# Editing an antibody Fv against a Bacillales glutaredoxin domain

The target is a glutaredoxin domain-containing protein from Bacillales. The binder is an antibody Fv, with heavy and light chains each numbered sequentially.

Target sequence: MSKQVIVYSADGCVECTYVKQMLENEGIAFEVRDVLKNREYQKEVEKFGFMGIPVTVLGDRAVKGFNPDLKEIVELAKG

Starting Fv: VH: QVQLQHSGGGLEQPGGSLRISCAASGFGASFLSMSWVRQAPGKGLQWVSTIIDRRGTTHYADSVRGRFTVSRDTSKNMVYLQMNSLRVEDTALYYCVKNFFPLHFWGQGTLVTVSS VL: DIQMTQSPATLSVSPGETVTLSCRASQSIYFNLAWYRHKAGQAPMILVSGASTRASGAPARFSGSGYGTEFTLTITSLQSEDFAVYYCLQYDEPPLTFGQGTKVEVK

The site spans a charged helix carrying target K43 and E46, a loop through M51, G52 and I53, and a neighbouring surface around E15, Y18 and K64. The heavy chain starts on the helix and loop, and the light chain mostly covers the rest.

The structures and binding effects here may be plausible, but all are computed and none is measured. Each mutant is compared with the template, meaning the best design so far.

## Heavy N99E

Predicted binding with heavy N99E worsens sharply. The CDR-H3 asparagine rests against target M51, while the glutamate mutant has no reliable pose. A charge may be costly beside that greasy side chain.

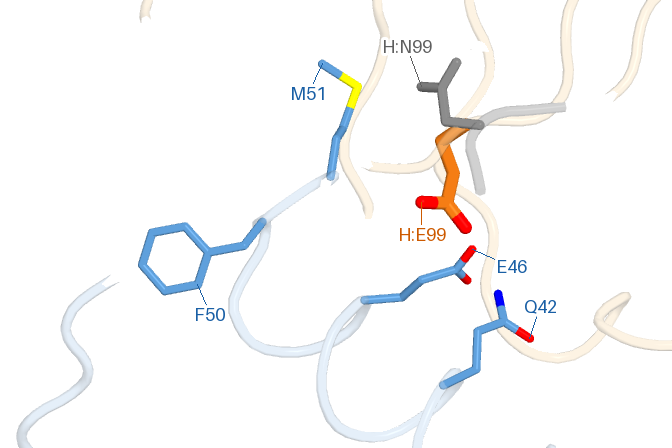
Heavy N99E overlaid on the template's pose near target E46 and M51, with the old side chain gray, the new one orange and the target blue. Only one of the repeated predictions is pictured each time, with dashes for its possible hydrogen bonds; the text goes by what most predictions agree on, which may be fewer bonds.

## Heavy G28L and light Y30L

For heavy G28L with light Y30L, the predicted outcome is a large loss of affinity. The CDR-H1 glycine hydrogen-bonds through its backbone to target K43, and the CDR-L1 tyrosine has no stable contact. The mutant cannot be placed confidently, and either edit could be responsible.

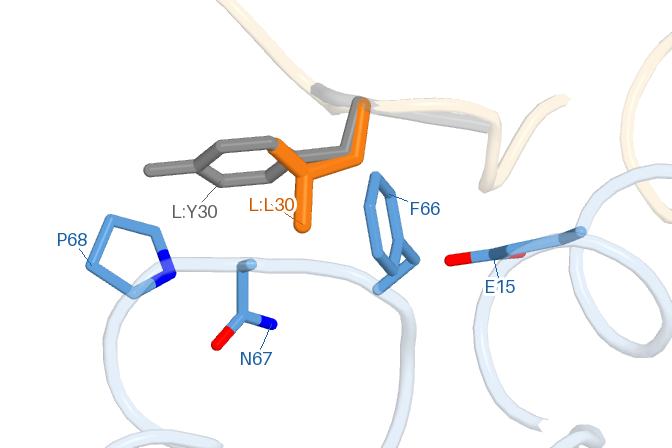
Light Y30L overlaid on the template's pose near target F66 and N67.

## Heavy F101Y

Heavy F101Y renders the Fv more potent at binding in the prediction. This CDR-H3 ring keeps its backbone hydrogen bond with target M51 and its packing on G52 and I53, but stops packing against V35, V45 and M51. Heavy L103 now reaches M51. These contacts don't obviously explain the gain. This mutant becomes the template.

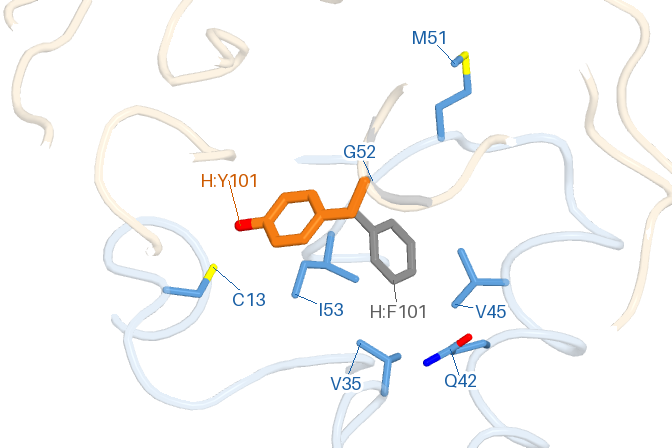
Heavy F101Y beside target M51, G52 and I53.

## Heavy F31D

Modelled binding with heavy F31D falls steeply. The CDR-H1 phenylalanine only grazes target E46, yet no convincing pose emerges with aspartate. Repulsion between the two acids is one possibility, and lost aromatic support for the loop is another.

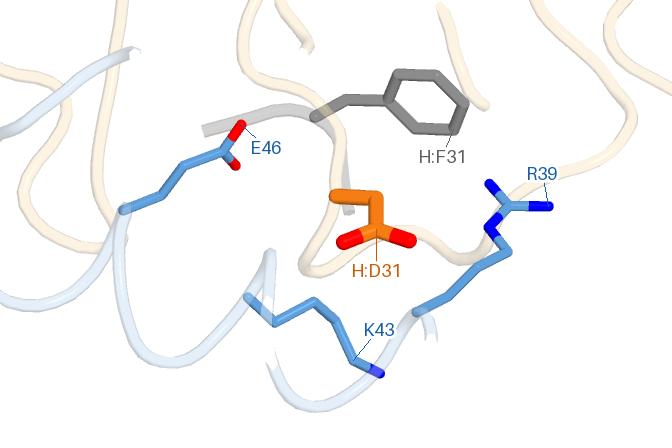
Heavy F31D near target R39, K43 and E46.

## Heavy Y101W and light S52L

Heavy Y101W with light S52L brings a predicted gain of affinity. The tryptophan holds target G52 and I53 and adds C13, though the backbone bond with M51 goes. In CDR-L2, leucine packs against target V14, which serine only brushed.

Light Y30 now meets target N67. Light T53 packs on C13 and moves its hydrogen bond from the G12 backbone to that of V14. Heavy F100 leaves target L36, and light F31 leaves V14. Better nonpolar coverage of C13 and V14 probably helps, but the credit can't be divided. Both edits enter the template.

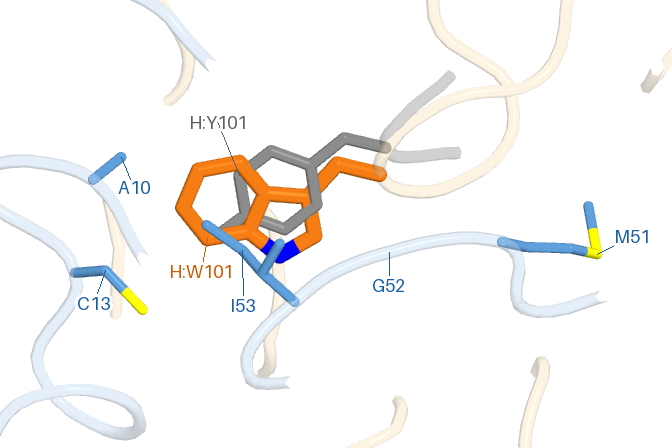
Heavy Y101W beside target C13, G52 and I53.

## Heavy P102V and light Y30Q

Heavy P102V and light Y30Q together make the Fv a much weaker predicted binder. The proline lies against target M51 and the tyrosine against N67, but the mutant lacks a trustworthy pose. Losing proline's rigidity in CDR-H3 could matter, as could losing the tyrosine ring.

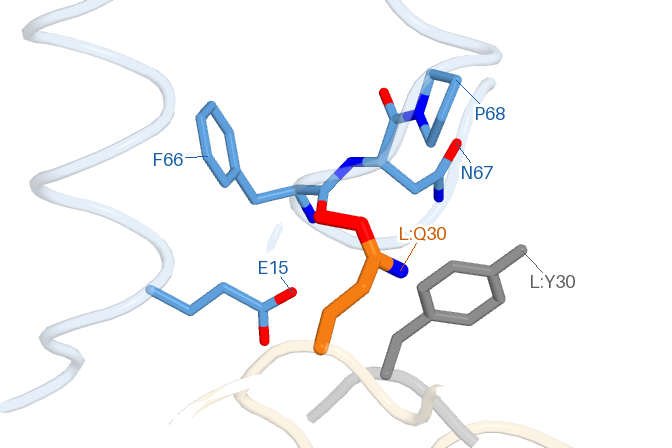
Light Y30Q near target F66, N67 and P68.

## Light Y91F and light L96M

Computed binding with light Y91F and L96M, both in CDR-L3, worsens greatly. Either ring at 91 just skims target K64, but methionine at 96 loses leucine's contact with target M51. Heavy N99 also leaves M51, and light T53 lets go of C13 and V14. New backbone bonds from heavy G28 to target Q42 and heavy W101 to I53 apparently don't compensate. Neither edit is tested alone.

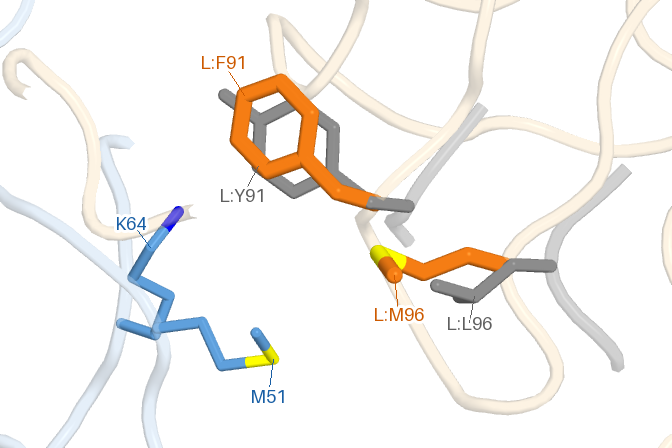
Light L96M and Y91F with target M51 and K64.

## Heavy F100L and light T53W

For heavy F100L with light T53W, the prediction is a large drop in affinity. The CDR-H3 phenylalanine packs against target V35, Q42, V45 and G52, and leucine keeps only Q42. The new tryptophan reaches target A10, L36 and I53, giving up threonine's C13 contact and V14 hydrogen bond. Heavy W101 picks up V35. Both edits sacrifice contacts, so this mutant can't apportion the damage.

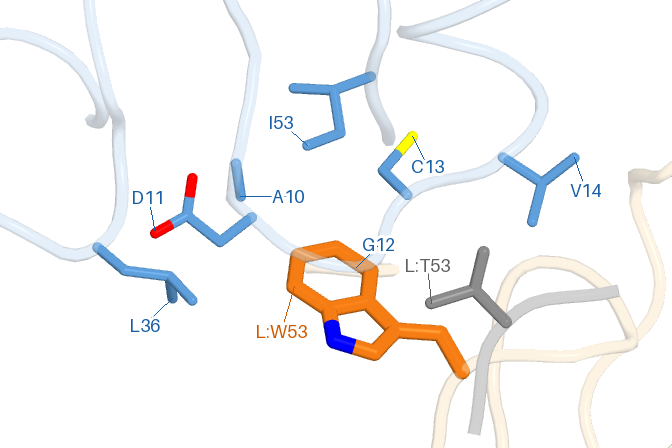
Light T53W among target A10, C13, V14, L36 and I53.

## Light N32I

Light N32I leaves the Fv far less potent at binding in the model. The CDR-L1 asparagine hydrogen-bonds to target K64, which an isoleucine side chain cannot do. There is no dependable pose, but that missing bond is a likely cause.

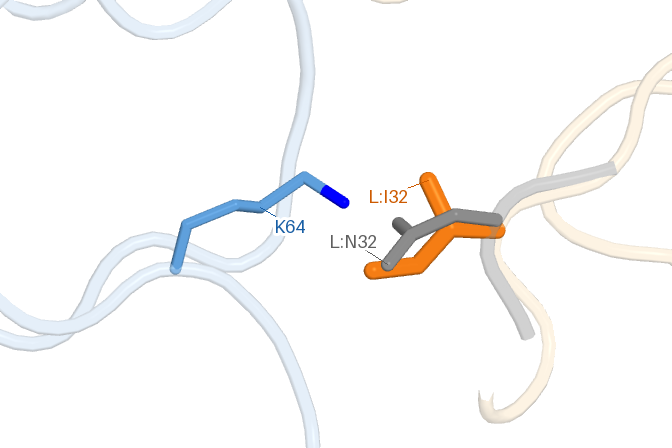
Light N32I overlaid on the template's pose beside target K64.

## Heavy S33H and light N32Y

Predicted binding with heavy S33H and light N32Y deteriorates badly. The CDR-H1 histidine keeps target E46 and adds G49. The tyrosine trades the K64 hydrogen bond for packing on K64 and G65 and a bond to the G65 backbone. Light D92 gains a salt bridge with K64.

Meanwhile, heavy L32 loses target K47, light T53 loses C13 and light L96 loses M51. The bulkier side chains may dislodge better contacts than they create.

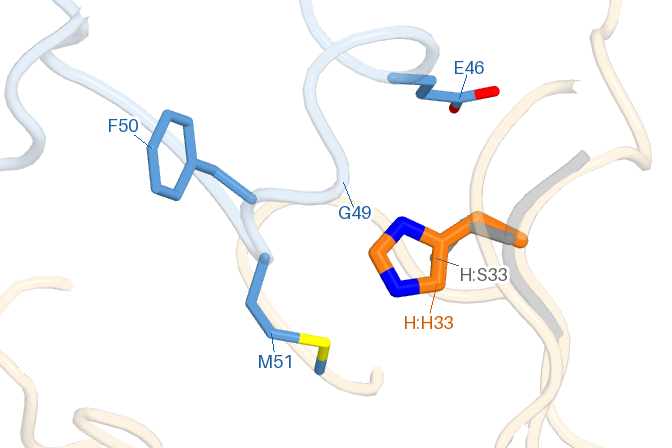
Heavy S33H beside target E46, G49 and M51.

## Heavy L32D

The predicted outcome for heavy L32D is a loss of affinity. This CDR-H1 leucine lies along target E46 and K47 and makes a backbone hydrogen bond to E46. Aspartate loses all of that and puts negative charge near E46. Repulsion plausibly outweighs the new contacts of heavy F100 with target L36 and light F31 with F66.

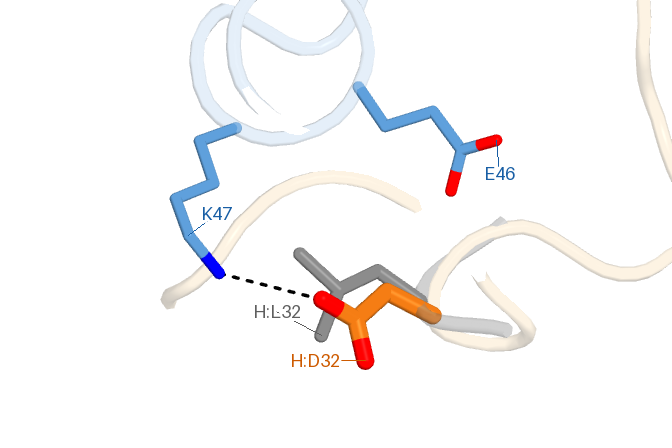
Heavy L32D beside target E46 and K47.

## Light L52D

Light L52D renders the Fv much less potent by prediction. Leucine covers target V14, and with aspartate the complex has no credible pose. A carboxylate probably suits this nonpolar spot poorly.

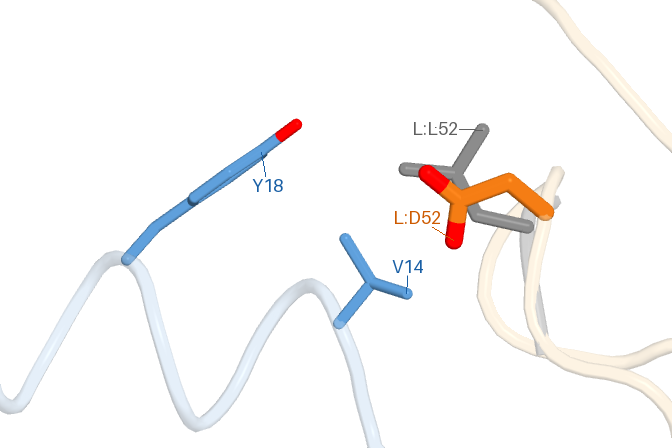
Light L52D overlaid on the template's pose near target V14 and Y18.

## Heavy F100L

Modelled binding with heavy F100L alone worsens sharply. Phenylalanine's packing on target V35, Q42, V45 and G52 gives way to glancing contacts with V35, L36, Q42 and M51. Leucine is also hydrophobic, so the ring's size and shape seem to be what count. This edit could by itself account for the earlier drop alongside light T53W.

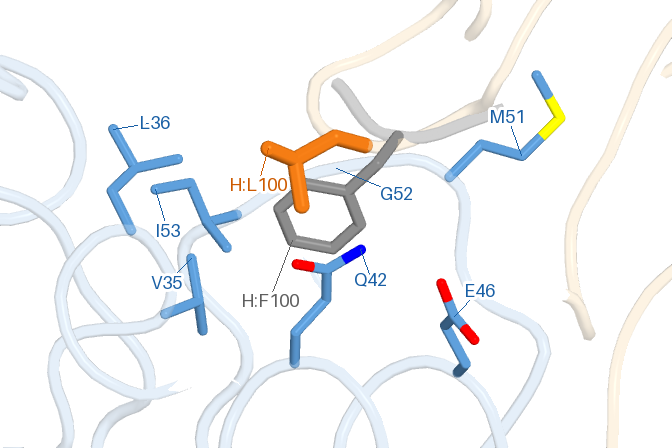
Heavy F100L among target V35, L36, Q42 and M51.

## Heavy G28P and light F31W

With heavy G28P and light F31W, the expected result is a large loss of affinity. Glycine's faint contact with target R39 disappears, as does the CDR-L1 phenylalanine's packing on E15 and Y18. The Fv shifts, pulling heavy S30 off target K43 and E46 and light Y30 off N67. Either a stiffer backbone or a larger ring could drive the move.

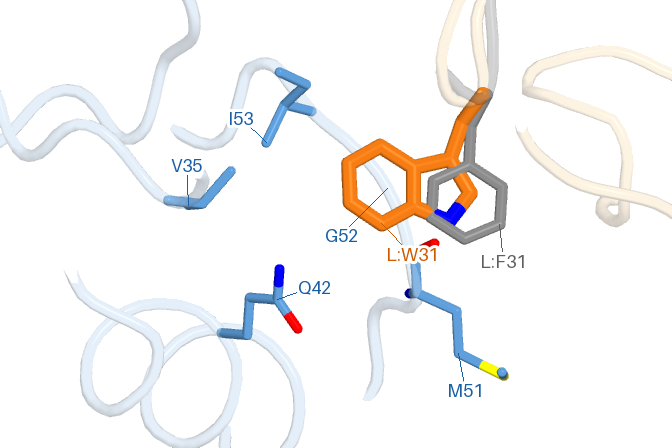
Light F31W, with the old binder overlaid on the new pose, near target V35, M51 and I53.

## Light G50E

Light G50E makes the Fv a weaker predicted binder. The CDR-L2 glycine only just reaches target E15. Glutamate packs on I53 and forms a salt bridge with K64, but also sits close to the acidic E15. That repulsion may cost more than the bridge earns.

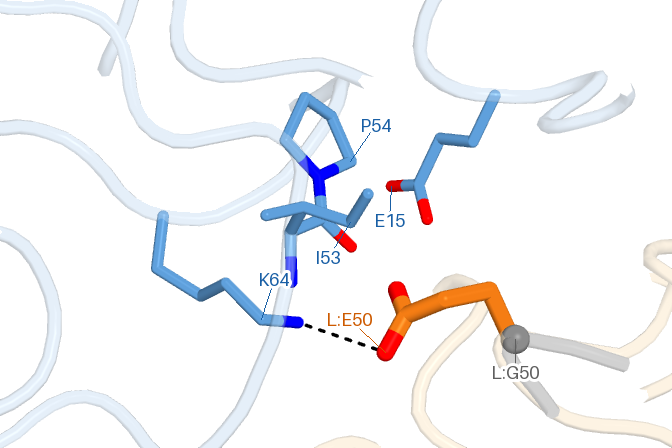
Light G50E among target E15, I53 and K64.

## Light L96H

Computed binding with light L96H declines steeply. Histidine still touches target M51, as heavy S33, T50 and I52 now do. However, heavy N99 loses M51, heavy I52 loses G49 and heavy W101 loses G52. The polar ring seems to disturb how the methionine is seated.

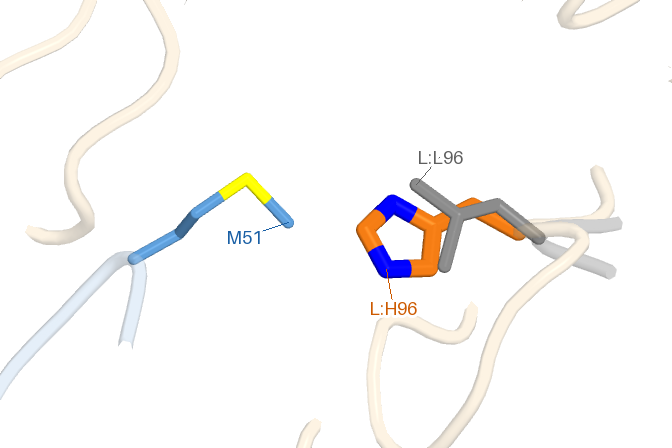
Light L96H against target M51.

## Heavy L32W and heavy P102Q

Heavy L32W with heavy P102Q gives a large predicted loss of affinity. The template's leucine engages target E46 and K47, and its proline M51. With no reliable pose for the mutant, crowding at the helix can't be separated from disruption of CDR-H3.

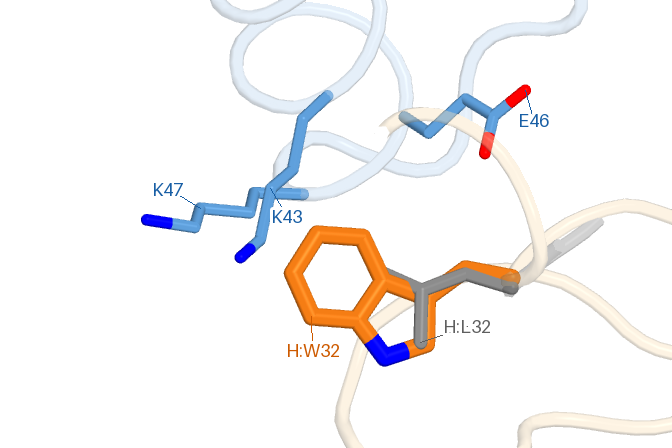
Heavy L32W near target K43, E46 and K47.

## Heavy S30D

Heavy S30D leaves predicted binding potency about unchanged. The CDR-H1 serine packs on target K43 and hydrogen-bonds to E46. Aspartate instead forms salt bridges with R39 and K43, while approaching the acidic E40. Heavy W101 swaps its G52 and I53 packing for a backbone bond with I53, and light L52 gains Y18. Gains and losses appear to cancel, and the template keeps serine.

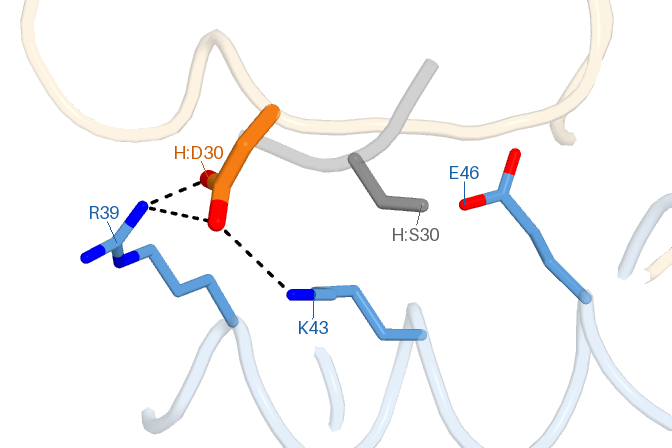
Heavy S30D near target R39, K43 and E46.

## The final design

The best design carries heavy F101W, reached by way of tyrosine, and light S52L. It is predicted to bind far better than the starting Fv, with a confidently modelled interface.

Final Fv: VH: QVQLQHSGGGLEQPGGSLRISCAASGFGASFLSMSWVRQAPGKGLQWVSTIIDRRGTTHYADSVRGRFTVSRDTSKNMVYLQMNSLRVEDTALYYCVKNFWPLHFWGQGTLVTVSS VL: DIQMTQSPATLSVSPGETVTLSCRASQSIYFNLAWYRHKAGQAPMILVSGALTRASGAPARFSGSGYGTEFTLTITSLQSEDFAVYYCLQYDEPPLTFGQGTKVEVK

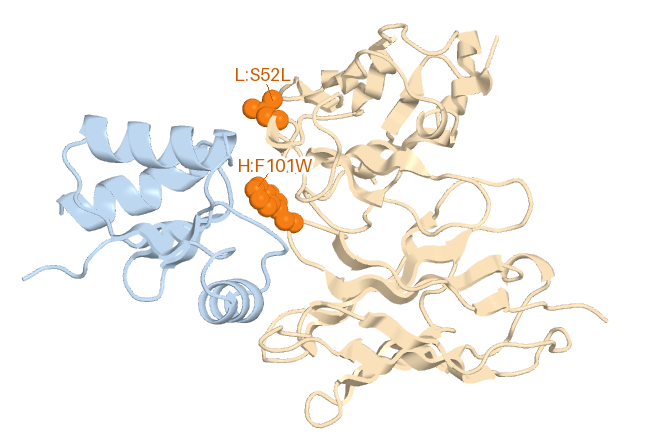
The final complex, with the target pale blue, the binder pale orange and side chains that differ from the start as orange spheres.

## What this target wants from a binder

The predictions favor large aromatics in CDR-H3: heavy F100 against target V35, Q42, V45 and G52, and heavy W101 against C13, G52 and I53. Around target M51 they favor the existing uncharged cradle of heavy N99, heavy P102 and light L96.

On the helix, the favored design meets target E46 with a salt bridge from heavy K98, a hydrogen bond from heavy S30 and packing from heavy L32. On the light chain, it uses leucine at 52 over target V14, threonine at 53 for the V14 backbone, phenylalanine at 31 against E15 and Y18, and asparagine at 32 for K64.

The predictions disfavor acids at heavy 31, 32 and 99 and at light 50 and 52, all near acidic or greasy target residues. Aspartate is tolerated at heavy 30, where it reaches target R39 and K43. They also argue against shrinking heavy F100, or buying new contacts at the expense of the packing around M51.